Researcher: The site on this putative bacterial endonuclease sets nonpolar side chains among lysines, arginines and glutamates. How does a nanobody cover the greasy part while satisfying the charges around it?

The target sequence is: MDKTYYVYLLTNWDNRVMYVGVTNNLERRIYEHKNKLVDGFTKKYNVEKLVYFETASDVLAAIEREKQIKKWRREKKNQLVAGTNPEWKDLSLEWE

The starting nanobody is: EVQLVESGGGLVKPGGSLRLSCAASGFTLGDYYMAWFRQAPGKEREFVSAILTDREIFYADSVKGRFTISRDNAKNSLYLQMNSLRAEDTAVYYCARLIDDDDEDSSNKLGYWGQGTLVTVSS

The predicted pose of the binder on its target:
Amino acid sequence: MDKTYYVYLLTNWDNRVMYVGVTNNLERRIYEHKNKLVDGFTKKYNVEKLVYFETASDVLAAIEREKQIKKWRREKKNQLVAGTNPEWKDLSLEWE
Amino acid sequence: EVQLVESGGGLVKPGGSLRLSCAASGFTLGDYYMAWFRQAPGKEREFVSAILTDREIFYADSVKGRFTISRDNAKNSLYLQMNSLRAEDTAVYYCARLIDDDDEDSSNKLGYWGQGTLVTVSS
């Protein structure tokens, strides 16, 4: 069984507020954020649009990558999103 | 100062259970990524489980379904419930606070670690 971990970025509707997370089940975690099942920052600021994700096969590497991205200045996070999602679309809507 | 003190280790027969505790002082445990690692004699330290600040939880394949990580913010403590123990679970178990980005010196890859608690699974 392949193990897949996801490092992902969420924004609010106008992309001004950004959240970085890591999970082993991207669909479940995005469902939880969109349904306000996660207390804290994303619930408080309606941060639920999935604008970027990448995969890793090792859990500690995924955690370290998530921490690395969290430390980036917003401009660098924007460059990461724009590289694969220049229109800043909600990538989770493609799951329907 | 940051301190992590593990307890709850001991000798247990295969199939048995133990609950490890980690008391944290010098910081608020719920504000940090916390983890359990273990090290068997003659082997490298290996990841067991982690709980993140947003409550996302990870387990190593070898313990998934048998071990449960949890925390109690009121007691500032981290726990590892270990069920269905096997001989290969024998190790010193360490509680860790994973590296925070406040430390700009990247040459130090180690987080804060406790001294460990020995778990022996033997007939």
């Amino acid at each position: 069984m392949d193990k897949t971990y996801y490092v992902y970025l969420l924004t609010n509707w106008d992309n001004r507020v950004m959240y970085v997370g890591v999970t082993n089940n991207l669909e479940r975690r995005i469902y939880e954020h969109k349904n306000k099942l996660v207390d804290g920052f994303t619930k408080k600021y309606n941060v639920e649009k999935l604008v970027y994700f990448e995969t890793a096969s090792d859990v500690l590497a995924a955690i370290e990558r998530e921490k690395q991205i969290k430390k980036w200045r917003r401009e660098k996070k924007n460059q990461l999103v724009a590289g694969t999602n220049p229109e800043w679309k909600d990538l989770s809507l493609e799951w329907e | 100062e940051v301190q992590l003190v593990e307890s709850g280790g001991g000798l247990v027969k295969p199939g048995g259970s133990l609950r490890l505790s980690c008391a944290a002082s010098g910081f608020t445990l719920g504000d940090y990524y916390m983890a359990w690692f273990r090290q068997a004699p003659g082997k490298e330290r290996e990841f067991v489980s982690a709980i993140l600040t947003d409550r996302e939880i990870f387990y190593a394949d070898s313990v998934k379904g048998r071990f449960t990580i949890s925390r109690d913010n009121a007691k500032n403590s981290l726990y590892l419930q270990m069920n269905s123990l096997r001989a290969e679970d024998t190790a010193v178990y360490y509680c860790a606070r994973l590296i925070d980005d406040d430390d700009e010196d990247s040459s130090n890859k180690l987080g804060y670690w406790g001294q460990g608690t020995l778990v022996t699974v033997s007939s």

Modeller: We can compare variants with the reference, meaning the best design so far. Every structure and binding effect here is computed, not measured. Numbering is sequential along each chain, with no antibody scheme, and mutations are always in the nanobody.

Researcher: Take Glu56Thr + Asp101Pro. Glu56 in CDR2 hydrogen-bonds to target Thr23 and forms salt bridges with Arg28 and Arg29, while Asp101 in CDR3 rests against target Lys71. Should I worry about binding?

Modeller: Yes, it is predicted to worsen greatly, and no reliable pose emerges. Threonine is short and neutral, so losing the arginine pairing is a plausible cause, though proline could also distort CDR3.

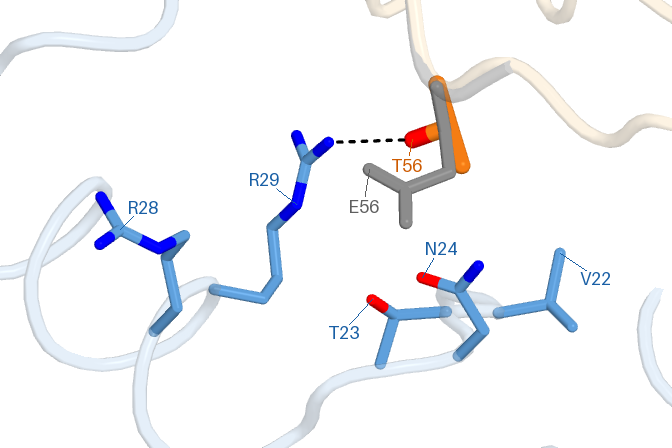
Glu56Thr is shown near target Thr23, Arg28 and Arg29, with the old side chain gray, the new one orange and target residues blue. In every panel, a dashed line is a polar contact in that particular model; the discussion ignores those that don't recur across predictions.

Researcher: Next is Tyr33Phe + Ala50Ile + Asp54Leu. Tyr33 in CDR1 hydrogen-bonds to target Glu66 and Lys70. In CDR2, Ala50 grazes target Ile63, and Asp54 bonds to target Tyr19 and Arg29. What is the prediction?

Modeller: Decline, and a large one, with no trustworthy placement. Two polar groups disappear and a small residue grows, so the blame can't be assigned to one mutation.

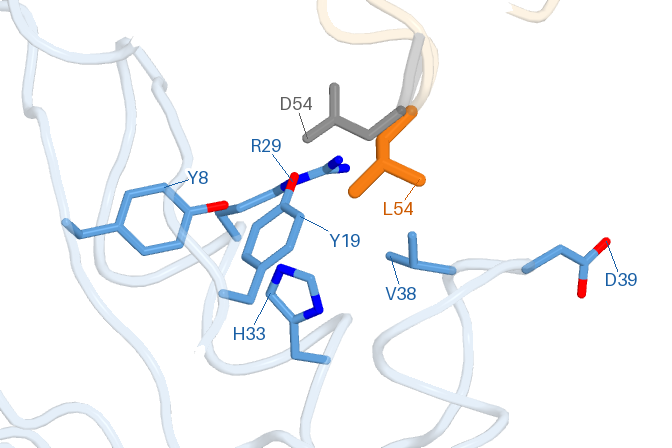
Asp54Leu is shown with target Tyr8, Tyr19, Arg29 and His33.

Researcher: Say what Asp54Glu + Asp102Pro does to the interaction. Asp54 holds target Arg29 through a salt bridge and a backbone hydrogen bond, while Asp102 in CDR3 has no lasting target contact.

Modeller: It loosens the predicted interaction severely, leaving the pose uncertain. Glutamate keeps the charge but adds a methylene, which may misplace the carboxylate. The proline's backbone restriction could matter too.

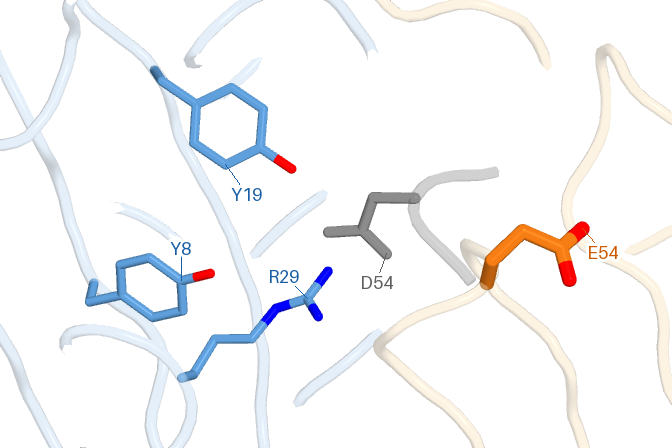
Asp54Glu, laid onto the earlier design's pose, is shown with target Tyr8, Tyr19 and Arg29.

Researcher: Does Phe58Tyr + Tyr59Asn + Asp101Ile cost us anything? Phe58 in CDR2 nestles among target Tyr5, Val22, Thr23, Asn24, Val59 and Ile63. Its neighbour Tyr59 makes no consistent contact, and Asp101 meets target Lys71.

Modeller: Yes, much of the predicted binding is lost, and no dependable complex forms. An added hydroxyl may fit poorly in the largely nonpolar surroundings of Phe58, but the other mutations could contribute.

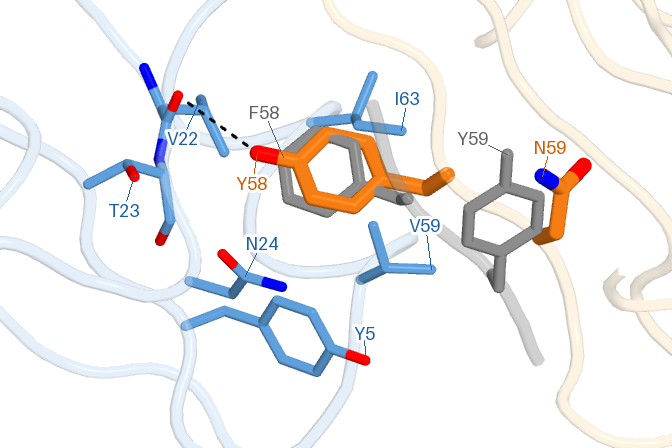
Phe58Tyr + Tyr59Asn is shown with target Tyr5, Val22, Asn24, Val59 and Ile63.

Researcher: Consider Tyr33Phe alone. The tyrosine lies against target Ile63, Glu66 and Lys67, hydrogen-bonding to Glu66 and Lys70. Should I be worried?

Modeller: Yes, binding is expected to be far worse, with no credible pose. Only the hydroxyl is removed, which suggests that its hydrogen bonds are important. A hydroxyl can donate to glutamate and accept from lysine, whereas a bare ring offers neither bond.

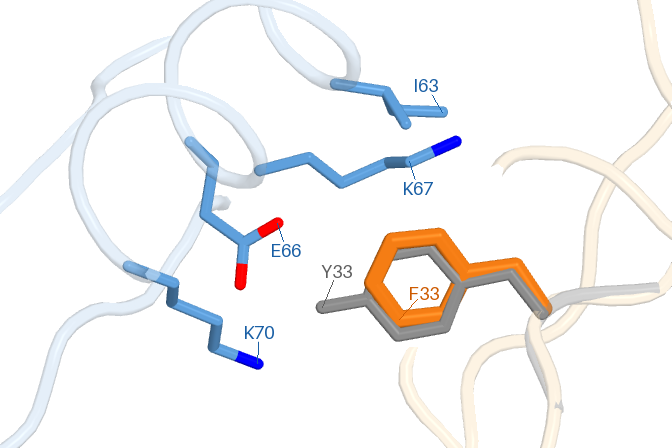
Tyr33Phe, laid onto the earlier design's pose, is shown with target Ile63, Glu66, Lys67 and Lys70.

Researcher: Ile99 in CDR3 makes a backbone hydrogen bond to target Lys67. Give me a verdict on the effect of Ile99Thr.

Modeller: None. Predicted binding is about the same, so the reference stays. Thr99 only brushes target Lys67, suggesting that neither the isoleucine side chain nor that bond contributes much.

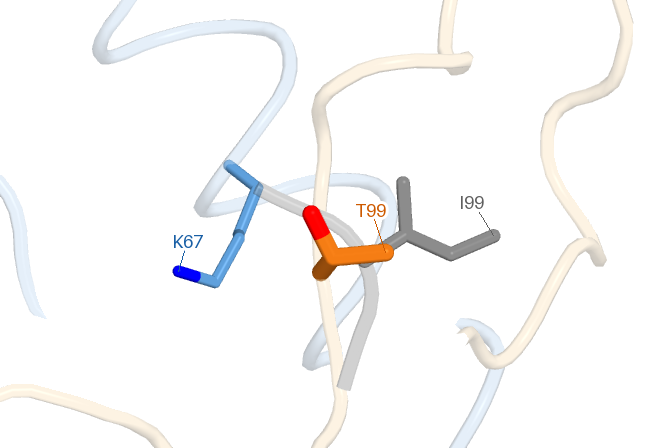
Ile99Thr is shown beside target Lys67.

Researcher: What does Tyr33Ile + Ile99Val + Asp101Asn do to the interaction? Tyr33 bridges target Glu66 and Lys70, while Ile99 and Asp101 meet Lys67 and Lys71 along the same target helix.

Modeller: It loosens it drastically in the prediction, and the nanobody has no clear placement. Isoleucine lacks both ring and hydroxyl, so Tyr33Ile is the likeliest cause given the phenylalanine result, although it isn't isolated here.

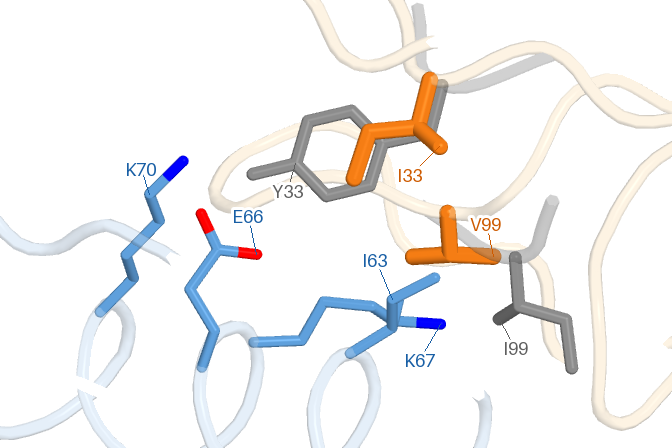
Tyr33Ile + Ile99Val is shown with target Ile63, Glu66, Lys67 and Lys70.

Researcher: Is there a cost to Ala50Trp + Phe58Met? Ala50 just reaches target Ile63, part of the patch that Phe58 covers.

Modeller: Yes, a heavy one in computed binding, and the pose is unresolved. Tryptophan may crowd the interface, and flexible methionine may replace a flat ring poorly. Either could be responsible.

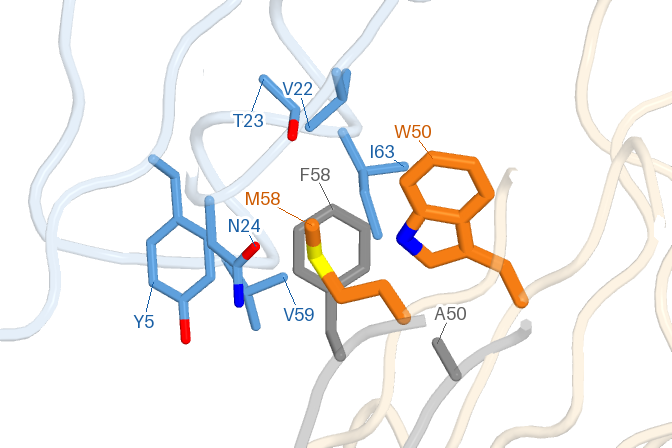
Ala50Trp + Phe58Met is shown with target Tyr5, Val22, Val59 and Ile63.

Researcher: Ile99Lys + Asp101Tyr changes the residue whose backbone bonds to target Lys67 and the one resting on target Lys71. Should I worry that it wrecks binding?

Modeller: No, it is predicted to enhance it, and this variant becomes the reference. Lys99 keeps the backbone bond, while Tyr101 lies against target Lys71 and adds a backbone hydrogen bond to it. That bond, or a ring alongside lysine's hydrocarbon stem, may help, but the gain belongs to the pair.

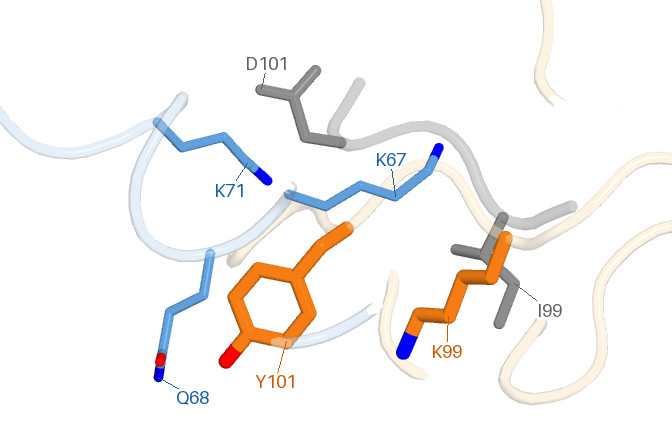
Ile99Lys + Asp101Tyr is shown with target Lys67, Gln68 and Lys71.

Researcher: Phe58 spans the target's strand residues Tyr5, Val22 and Thr23 and its helical Val59 and Ile63. Describe Phe58Ile.

Modeller: Decline, and the predicted drop is steep. Ile58 contacts only target Val22, and the nanobody shifts. Glu56 gains hydrogen bonds to target Tyr19 and the Val22 backbone, and Tyr59 gains a backbone bond to target Asn24. However, framework Phe47 leaves target Leu60, and Asp54 loses both links to target Arg29. The broad ring apparently helps seat the whole interface.

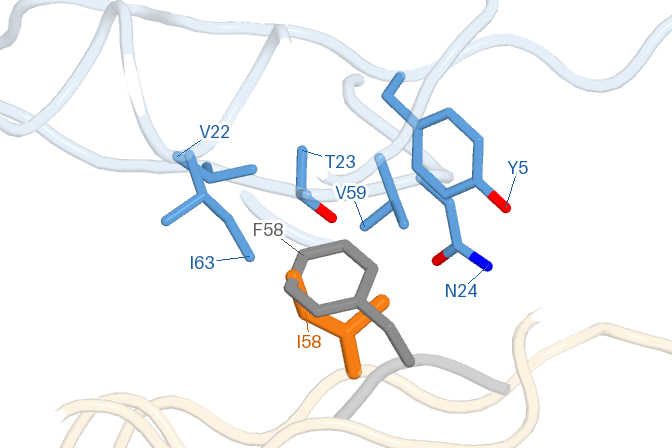
Phe58Ile is shown with target Tyr5, Val22, Thr23, Asn24, Val59 and Ile63.

Researcher: Tell me how Asp54Glu + Asp103Tyr affects the interaction. Asp54 engages target Tyr19 and Arg29, and Asp103 in CDR3 has no regular partner on the target.

Modeller: The modelled interaction loosens sharply, with no convincing pose. Glutamate at 54 fares badly beside a different companion mutation, which strengthens the suspicion that the acid's length matters.

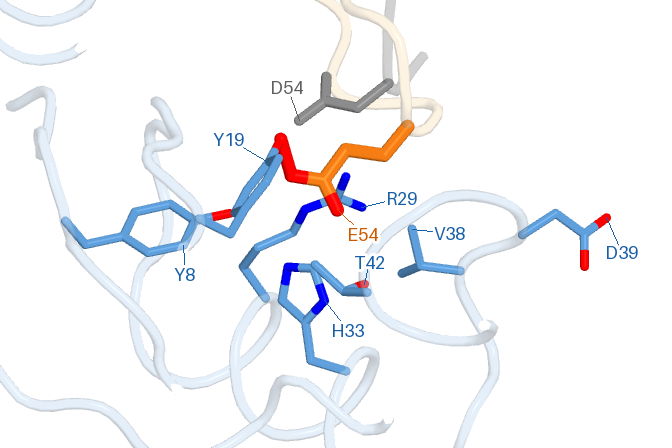
Asp54Glu is shown with target Tyr8, Tyr19, Arg29 and His33.

Researcher: Do we pay anything for Tyr33Ile + Asp54Glu? The tyrosine bonds to target Glu66 and Lys70, the aspartate to target Tyr19 and Arg29.

Modeller: Yes, predicted binding falls a long way, and the complex is ill defined. Both polar networks are probably disturbed, and the reference's altered CDR3 does not make up for it.

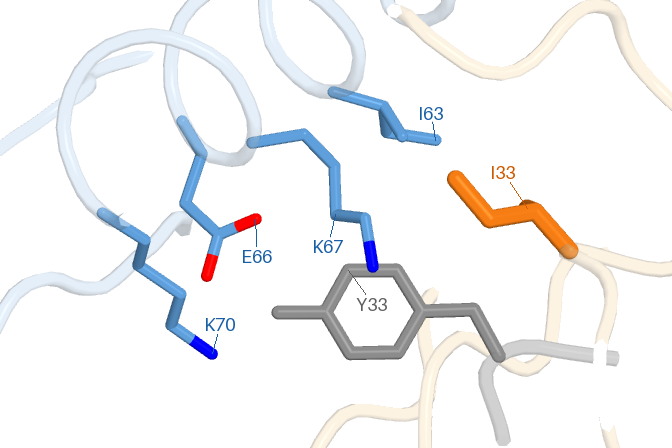
Tyr33Ile is shown with target Ile63, Glu66, Lys67 and Lys70.

Researcher: Leu98 in CDR3 makes only glancing contact with target Ile63 and Lys67. Should Leu98Trp worry me?

Modeller: No, binding is predicted to improve, and this becomes the reference. Trp98 presses against target Leu60, Ile63 and Lys67. Elsewhere, nanobody Lys109 gains contact with target Glu64, while Asp102 loses a salt bridge it makes to target Lys71 in the previous reference. The large indole probably covers nonpolar helix surface that leucine hardly reaches.

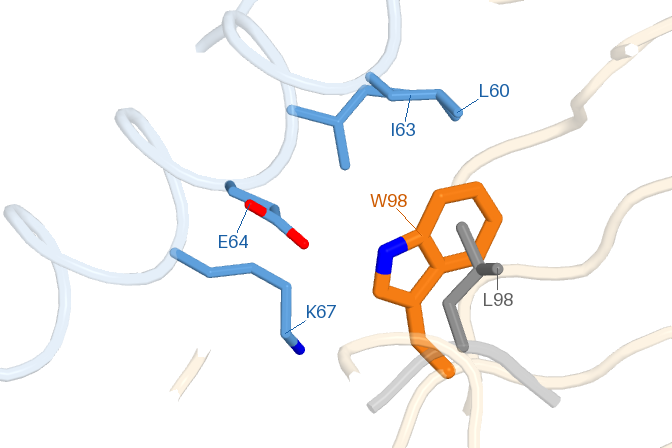
Leu98Trp is shown with target Leu60, Ile63, Glu64 and Lys67.

Researcher: Glu56 bonds to target Thr23 and pairs with Arg28 and Arg29, but also sits near the like charge of target Glu32. What is your word for Glu56Trp?

Modeller: Decline. Computed binding is far worse, and no pose can be trusted. Any relief from repulsion seems outweighed by losing the salt bridges, by the indole's bulk, or by both.

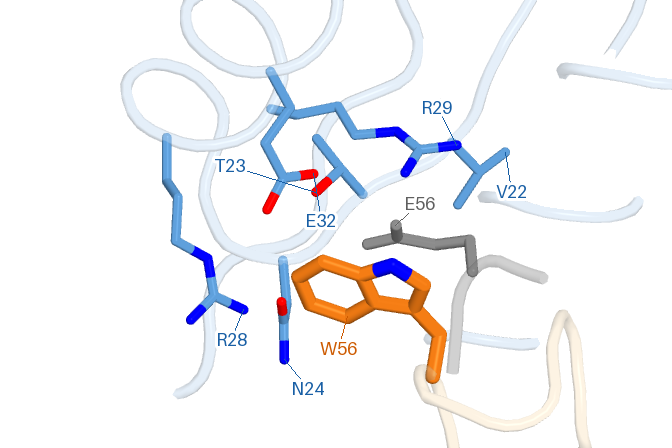
Glu56Trp is shown with target Thr23, Arg28, Arg29 and Glu32.

Researcher: Say what Glu56Tyr + Phe58His does. It replaces the acid facing target Arg28 and Arg29 and the ring covering target Val22, Val59 and Ile63.

Modeller: It greatly loosens the predicted interaction, leaving no reliable arrangement. Tyrosine lacks the negative charge, and histidine is smaller and more polar than phenylalanine. Both plausibly hurt, in unknown proportions.

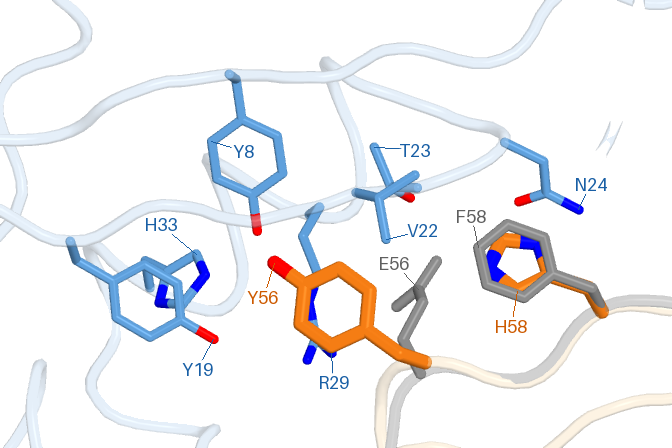
Glu56Tyr + Phe58His, laid onto the earlier design's pose, is shown with target Tyr19, Val22, Thr23, Asn24 and Arg29.

Researcher: Does Arg55Gly + Tyr101Asp + Asp102Ser cost any binding? In the reference, Arg55 in CDR2 forms a salt bridge with target Asp39, Tyr101 rests on target Lys71, and Asp102 skims that lysine.

Modeller: No, it gains predicted binding and becomes the reference. Gly55 grazes target Arg29, and Asp101 and Ser102 touch target Lys71 only lightly. Nanobody Asn108 replaces Lys109 against target Glu64. These contacts don't explain the gain. Removing a positive charge near the target's arginines, or freeing the CDR2 backbone, might help, but no mutation is isolated.

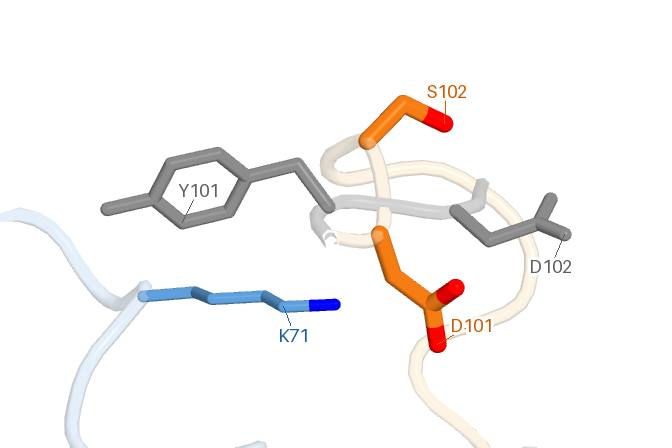
Tyr101Asp + Asp102Ser is shown beside target Lys71.

Researcher: Which design comes out best overall?

Modeller: That last reference, which has a confidently modelled interface and is predicted to bind far better than the start. It carries Arg55Gly + Leu98Trp + Ile99Lys + Asp102Ser, with position 101 back to aspartate.

Its sequence is: EVQLVESGGGLVKPGGSLRLSCAASGFTLGDYYMAWFRQAPGKEREFVSAILTDGEIFYADSVKGRFTISRDNAKNSLYLQMNSLRAEDTAVYYCARWKDDSDEDSSNKLGYWGQGTLVTVSS

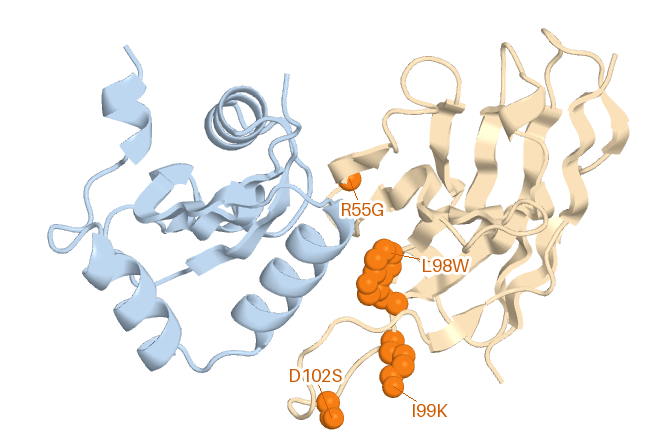
The whole final complex is shown with the target pale blue, the nanobody pale orange and side chains that differ from the start as orange spheres.

Researcher: So what does this target want from a binder?

Modeller: The predictions favor aromatic cover for its nonpolar surface: Phe58 between the strands and helix, and Trp98 over target Leu60, Ile63 and Lys67. Framework Phe37 and Phe47 also contact target Leu60, though no variant tests them.

Around that core, they favor well-placed polar groups. Tyr33 offers a hydroxyl to target Glu66 and Lys70, Glu56 an acid to target Arg28 and Arg29, and Asp54 a short acid to target Tyr19 and Arg29. The case for Asp54 is less direct, since it never changes alone. Nanobody positions 99 and 101 each accept more than one kind of side chain.

The predictions argue against removing the hydroxyl at 33, trading the ring at 58 for an aliphatic chain, replacing the acid at 56 with a neutral residue, and probably lengthening the acid at 54. At these positions, even a mutation that looks conservative can carry a large predicted cost.